Mutational analysis of a minibinder for a bacterial cupin

The starting design was an 81-residue minibinder, modelled with its second helix and third strand lying against a bacterial cupin type-2 domain-containing protein.

Target sequence: MIVRQAEVVPFDFYGLEIRDYTARQEGSSSVAEIIVPGGAGHPEAWSKRSDKYYYLISGQILFNIDGDPITLNAGDLCVIKKGQHFSYSNNSVEPARMILVHTPSFDLESEVIMEYKA

Starting design: MLEKLLKKLKPRGLQSVLYQYIKRQEHGIKSSGVVEFKIVDGKLEAEFRVLDENGKQLVSFKTTDPEQVELVKEIKKEIDK

Co-folded model of the target and the binder:
């Protein structure tokens, strides 16, 4: 089974360009590619279900995990466990590129964006 | 209802964008859903965007896949109600 990048229609999430390679696959894990333009980032969120594995292919990303700032450099892996609150930003002008794995697989209704906590 | 449509959607990007629209509406966060169509290289392109109160794009999904374009048309009908 091959999923070709050209066949995955990306979507924009808070300025992030996301390709979910496994959206049509049933399995124990989900895999997506994320492009983070300079100045873009992910709002504060947490998962009720999945651990998240962020592997940075290129660029640099500043994560905040449960209040602790952590800089991820190319070649690094950031693991965010189920229940941990996270956000991140690309504070440079260069885009960053990451692979994101969820295990168990991504479930939209299990994701909590803290903005909705008004 | 948009929630019933959300459960039927298969494209992850479109599902994710619609979910953000629904959640923002549910929480009373001022935002708008905008659907636009145009011709790109002889194909009909549909775009669904969620904008904040200042018109800044928060999330969007764009496609020329005919099956996905029909799904965006369904979303537009529900939003326009």
């Amino acid at each position: 089974m091959i999923v070709r990048q050209a066949e995955v229609v990306p979507f924009d999430f808070y300025g992030l360009e996301i390709r979910d390679y496994t959206a049509r696959q049933e399995g124990s894990s989900s895999v997506a590619e994320i492009i983070v333009p300079g100045g873009a980032g992910h709002p504060e969120a947490w998962s009720k279900r999945s651990d998240k594995y962020y592997y940075l292919i290129s660029g640099q990303i500043l994560f905040n995990i449960d209040g602790d700032p952590i800089t991820l450099n190319a070649g690094d892996l950031c693991v965010i466990k189920k229940g941990q609150h996270f956000s991140y930003s690309n504070n440079s002008v260069e885009p960053a590129r990451m692979i994101l794995v969820h295990t168990p697989s991504f479930d939209l209704e299990s994701e909590v964006i803290m903005e909705y906590k008004a | 209802m948009l929630e019933k449509l959300l459960k039927k959607l298969k494209p992850r990007g479109l599902q994710s964008v619609l979910y953000q629209y629904i959640k923002r509406q549910e929480h009373g966060i001022k935002s708008s859903g905008v659907v636009e169509f145009k011709i790109v290289d002889g194909k009909l392109e549909a775009e669904f965007r969620v904008l904040d109160e200042n018109g800044k794009q928060l999330v969007s999904f764009k496609t020329t896949d005919p099956e996905q374009v029909e799904l965006v048309k369904e979303i537009k009908k529900e939003i326009d109600k």

The binder's strand paired through its backbone with target D12 and Y14. Its helix ran from target D20 and F106, past L108, to E115 and Y116. All structures and binding outcomes described here were computed, not measured.

The first step combined R to Y at position 12 with L to Y at position 58. In the helix, R12 had formed a salt bridge with target D20 and touched A23 and F106; in the strand, L58 had paired with target Y14. Predicted binding was greatly weakened. No reliable pose emerged, so the lost charge and the added bulk could not be judged separately.

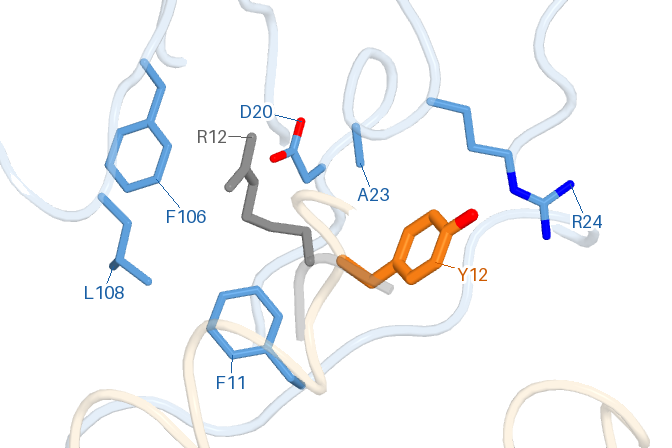
R to Y at position 12 near target D20, A23 and F106, with the old side chain gray, the new one orange and target residues blue. These views use one predicted model apiece and draw its polar contacts as dashes; the text follows the consensus of the predictions, so the two can differ.

The second step paired Q to I at position 57 with V to A at position 59. The loop residue Q57 had hydrogen-bonded to target D12, and the strand residue V59 had rested on target D12, F13 and Y14. One would expect this variant to bind far more weakly than the running best, still the starting design. It could not be placed with confidence, perhaps because a polar contact and some packing were removed together.

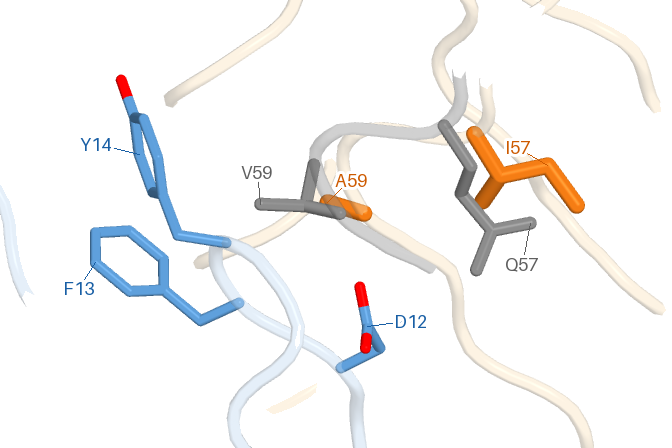
Q to I at position 57 and V to A at position 59, beside target D12, F13 and Y14.

Next came K to L at position 23, where the helical lysine had lain against target Y116. Of the two designs, the better predicted binder was the running best. Leucine still touched Y116, although binder F61 lost contact with target F11. A long, positively charged side chain may suit the tyrosine ring better than a branched hydrocarbon.

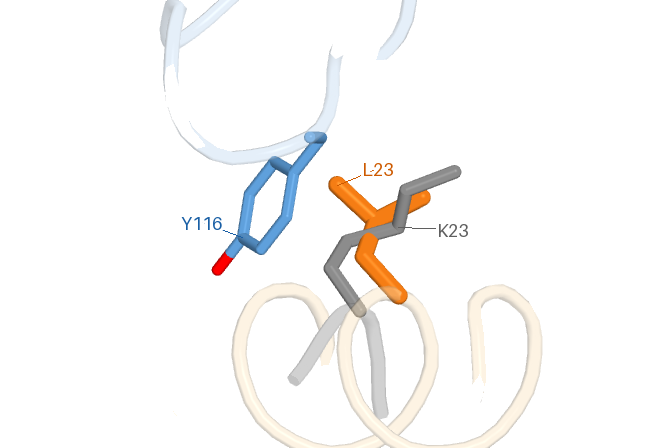
K to L at position 23, beside target Y116.

The fourth step made Y to F at position 19, a helix site touching target L108 and E109, and L to I at position 58, the backbone partner of target Y14. The variant was predicted to bind more strongly and became the running best. F19 kept both contacts and I58 added packing against Y14, while binder Q57 and V59 lost their contacts with target D12 and Y14, respectively. Isoleucine favors strands and phenylalanine suits a leucine neighbor, so either mutation could have helped.

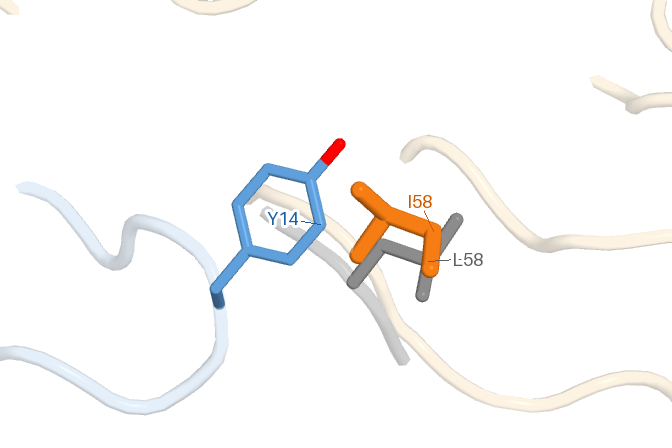
L to I at position 58, beside target Y14.

K to R at position 23, against target Y116, was then combined with F to L at position 61, a strand site against target V9 and F11. Predicted binding was essentially unchanged, and neither mutation was kept. Both replacements retained those contacts, though binder I29 lost touch with target E115. Preserving the positive charge at one site and the hydrophobicity at the other was apparently sufficient.

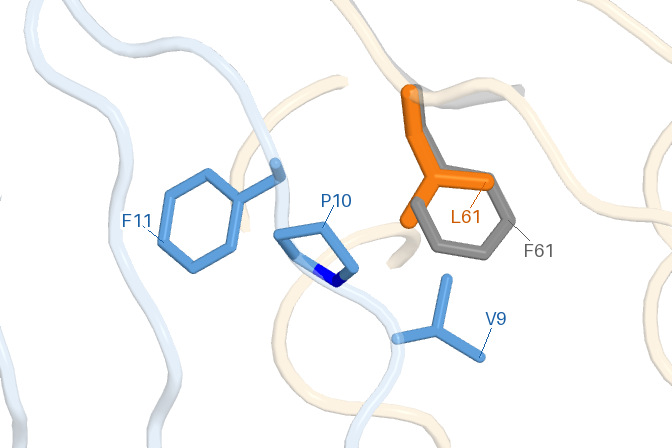
F to L at position 61, beside target V9, P10 and F11.

The sixth step was P to Y at position 11, a loop site just before the helix with no steady target contact. One would expect this variant to bind more tightly, and it was carried forward. Y11 touched target V9, binder R12 reached target F11, and binder K10 approached target R24 despite their like charges; binder Q15, Q20 and R24 each lost a contact. Such scattered changes suggested that removing proline had let the loop settle differently.

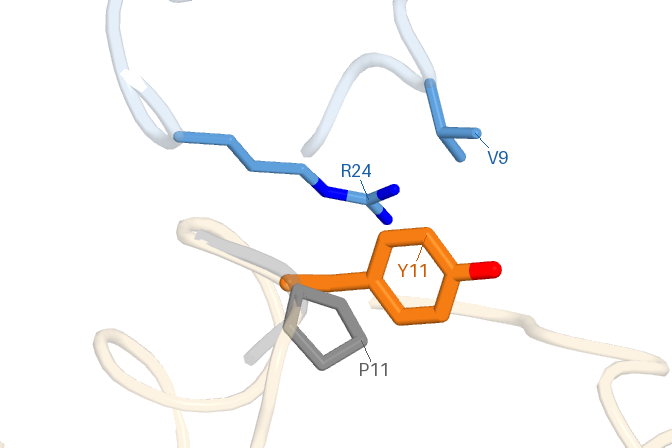
P to Y at position 11, near target V9 and R24.

S to E at position 16 followed, replacing a small helical residue that had touched target F11. The better predicted binder was the variant, which became the running best. E16 lay against both target F11 and F13, and binder R12 regained contact with target A23. The longer side chain probably filled space that serine had left open, and its greater helix propensity may also have helped.

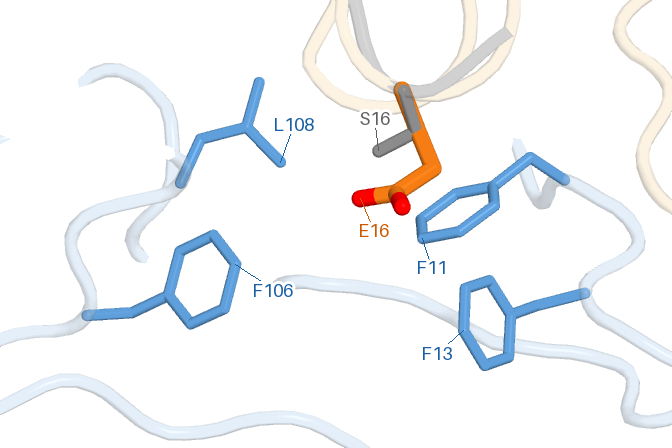
S to E at position 16, near target F11, F13, F106 and L108.

The eighth step was R to I at position 24, where the helical arginine had formed a salt bridge with target E115 and a hydrogen bond with Y14. The model suggested much weaker binding than for the running best. Isoleucine touched only target Y116, and binder F61 lost contact with target P10. Hydrophobic packing was apparently a poor substitute for the two polar links.

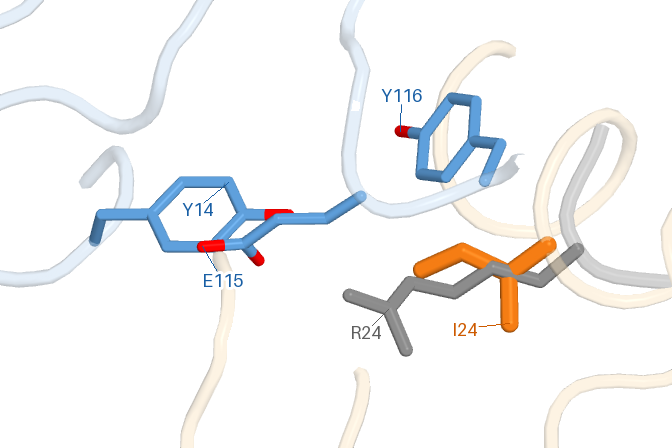
R to I at position 24, near target Y14, E115 and Y116.

R to K at position 12 altered the residue that bridged to target D20 amid F11, A23 and F106. Predicted binding was weakened. Lysine kept all these contacts and even added target L108, so the contacts alone did not explain the loss. Arginine's flat guanidinium group may fit better between a carboxylate and aromatic rings.

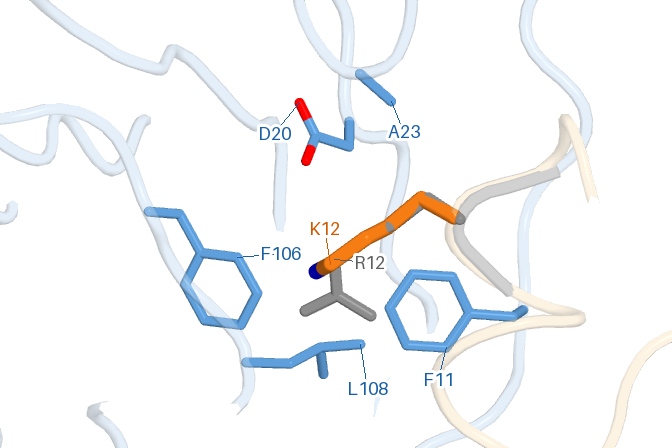
R to K at position 12, among target F11, D20, A23, F106 and L108.

The tenth step combined E to L at position 16, against target F11 and F13, with I to F at position 58, against target Y14. One would expect far weaker binding than with the running best. Yet both residues kept their partners, and binder Q57 recovered its hydrogen bond to target D12. The cause remained unclear and could have lain with either mutation.

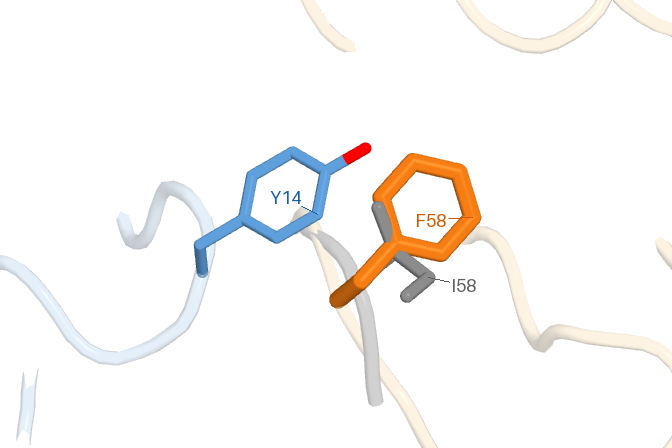
I to F at position 58, beside target Y14.

H to E at position 27 replaced a histidine that rested on target Y116 late in the helix. Neither design was the better predicted binder, and the running best was retained. Glutamate only grazed target Y116 and A118, which implied that the histidine's packing contributed little.

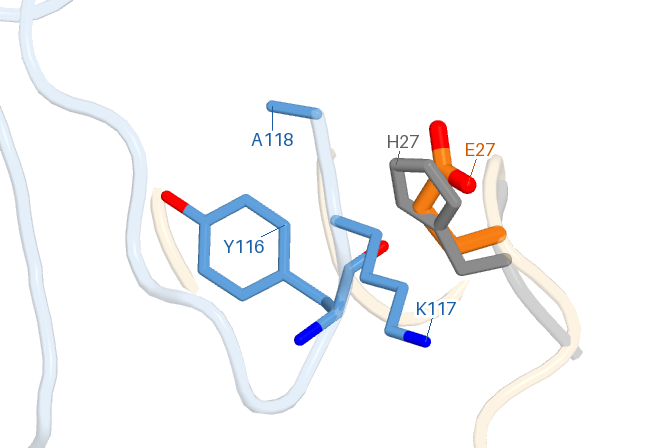
H to E at position 27, near target Y116, K117 and A118.

The twelfth step joined E to Q at position 16, against target F11 and F13, with H to K at position 27, against target Y116. The variant appeared, by prediction, to bind about as strongly as the running best and was not adopted. Both sites kept their contacts. Unless the effects cancelled, length mattered more than negative charge at position 16.

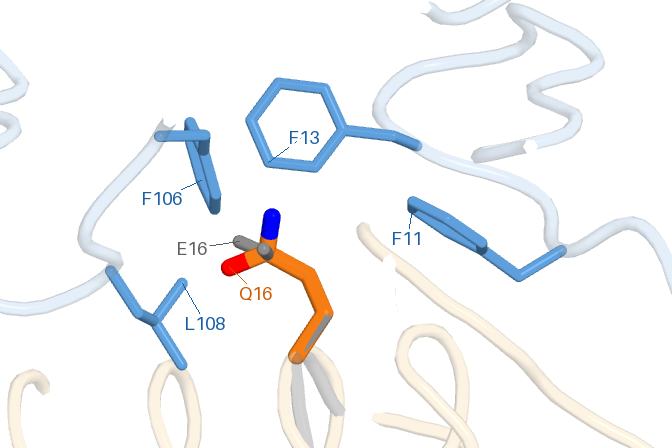
E to Q at position 16, near target F11, F13, F106 and L108.

R to Y at position 12 was then tried alone, again replacing the partner of target D20. Predicted binding was greatly weakened. Tyrosine touched target F11, D20, A23, F106 and L108 but could form no salt bridge, and binder K10 and F61 lost contacts while Q15 and R24 gained them. Since lysine had cost less, positive charge was probably central here.

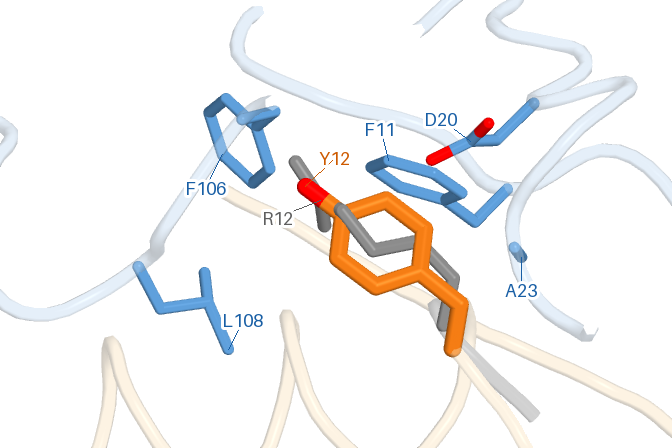
R to Y at position 12, among target F11, D20, A23, F106 and L108.

The fourteenth step paired R to F at position 24, which had bonded to target Y14 and E115, with V to W at position 59, which had touched target F13. One would expect this variant to bind far more weakly. F24 lay against target E115 and Y116, and W59 against target F13 and Y14, but arginine's polar links were gone. Their loss was a plausible cause, as with isoleucine, although tryptophan may have contributed.

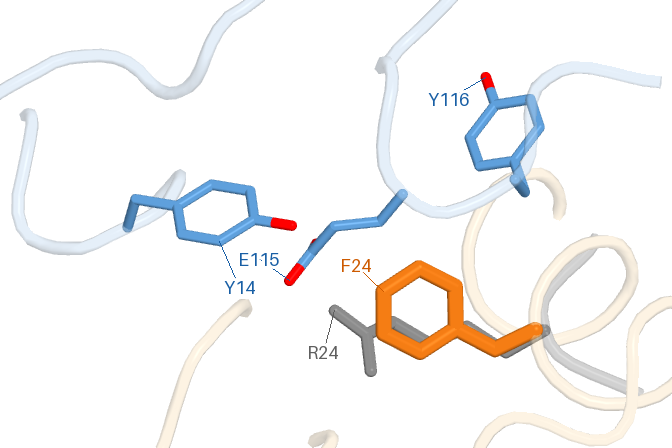
R to F at position 24, near target Y14, E115 and Y116.

Q to F at position 15, a helix site in marginal contact with target L108, was combined with V to K at position 59, against target F13. The running best was by far the better predicted binder. The variant had no dependable pose. A charge in place of valine's hydrophobic contact may have been costly, but the phenylalanine could not be excluded.

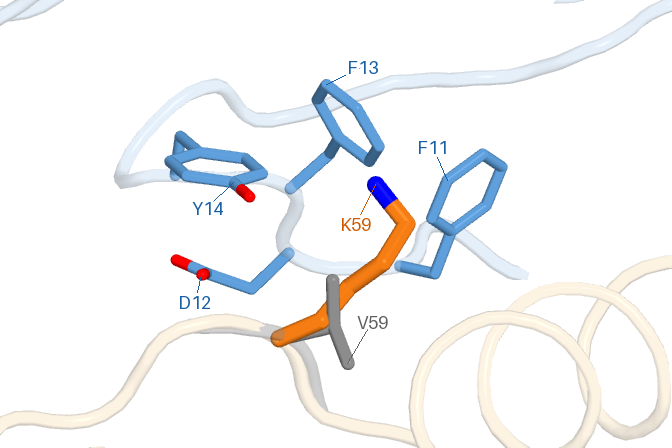
V to K at position 59, overlaid on the earlier design's pose, beside target F11, D12, F13 and Y14.

The sixteenth step was Y to N at position 11, where tyrosine had touched target V9. Predicted binding seemed about as strong as before, and tyrosine was kept. Asparagine made no steady contact; binder K10 and F61 lost contacts, while binder Q20, R24 and H27 gained them with target Y116. The earlier gain therefore probably owed more to removing proline than to adding a ring.

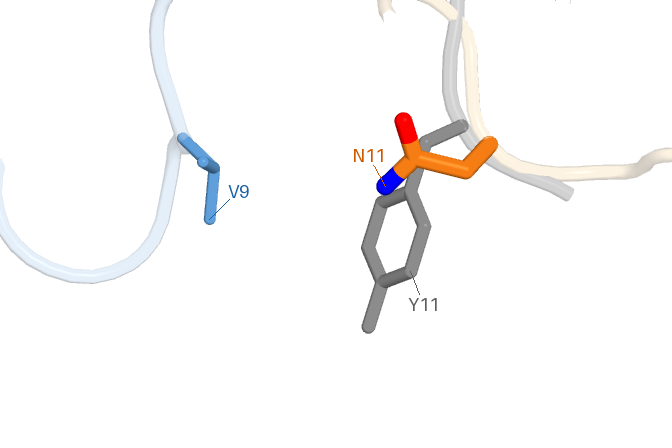
Y to N at position 11, near target V9.

H to G at position 27, against target Y116, was then paired with V to I at position 59, against target F13. Predicted binding was weakened. Glycine scarcely reached target Y116 and A118, while isoleucine remained on F13. Because glutamate had been tolerated with equally little contact, a loosened helix or crowding at position 59 seemed likelier than lost packing.

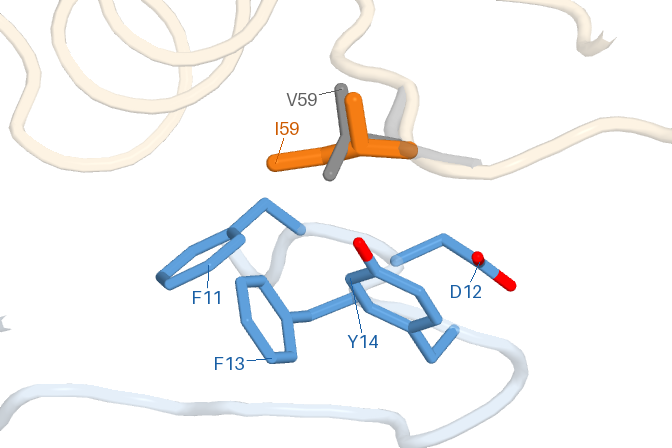
V to I at position 59, beside target F11, D12, F13 and Y14.

The best design overall was that of the seventh step, carrying Y11, E16, F19 and I58. It had a confidently modelled interface and was predicted to bind far better than the starting design.

Final design: MLEKLLKKLKYRGLQEVLFQYIKRQEHGIKSSGVVEFKIVDGKLEAEFRVLDENGKQIVSFKTTDPEQVELVKEIKKEIDK

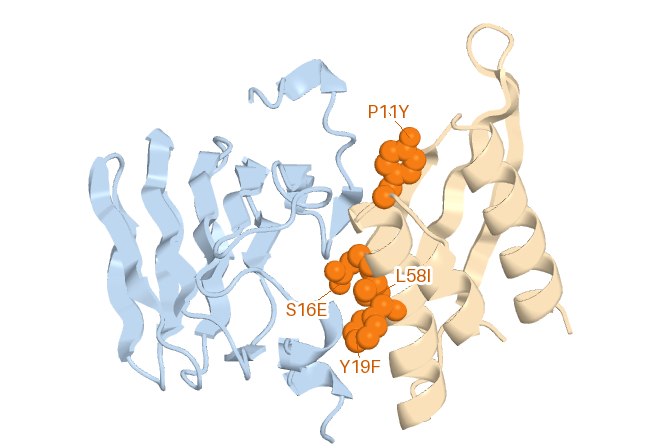
The whole final complex, with the target pale blue, the binder pale orange and side chains differing from the start as orange spheres.

Against this target, the predictions favored two arginine anchors: binder position 12 against target D20, and position 24 against target E115 and Y14. Between them, they favored a long polar side chain at position 16 over target F11 and F13, and lysine or arginine at position 23 beside target Y116. Phenylalanine at position 19 and isoleucine at position 58 were favored as a pair. The strand kept its backbone pairing through positions 58 and 60, with valine at 59 and phenylalanine or leucine at 61; every replacement of that valine fared worse, though none was tested alone. Positions 11 and 27 were more permissive. The predictions argued against proline at 11, leucine at 23, lysine at 12, possibly glycine at 27 and, most clearly, exchanging either arginine anchor for an uncharged, hydrophobic side chain.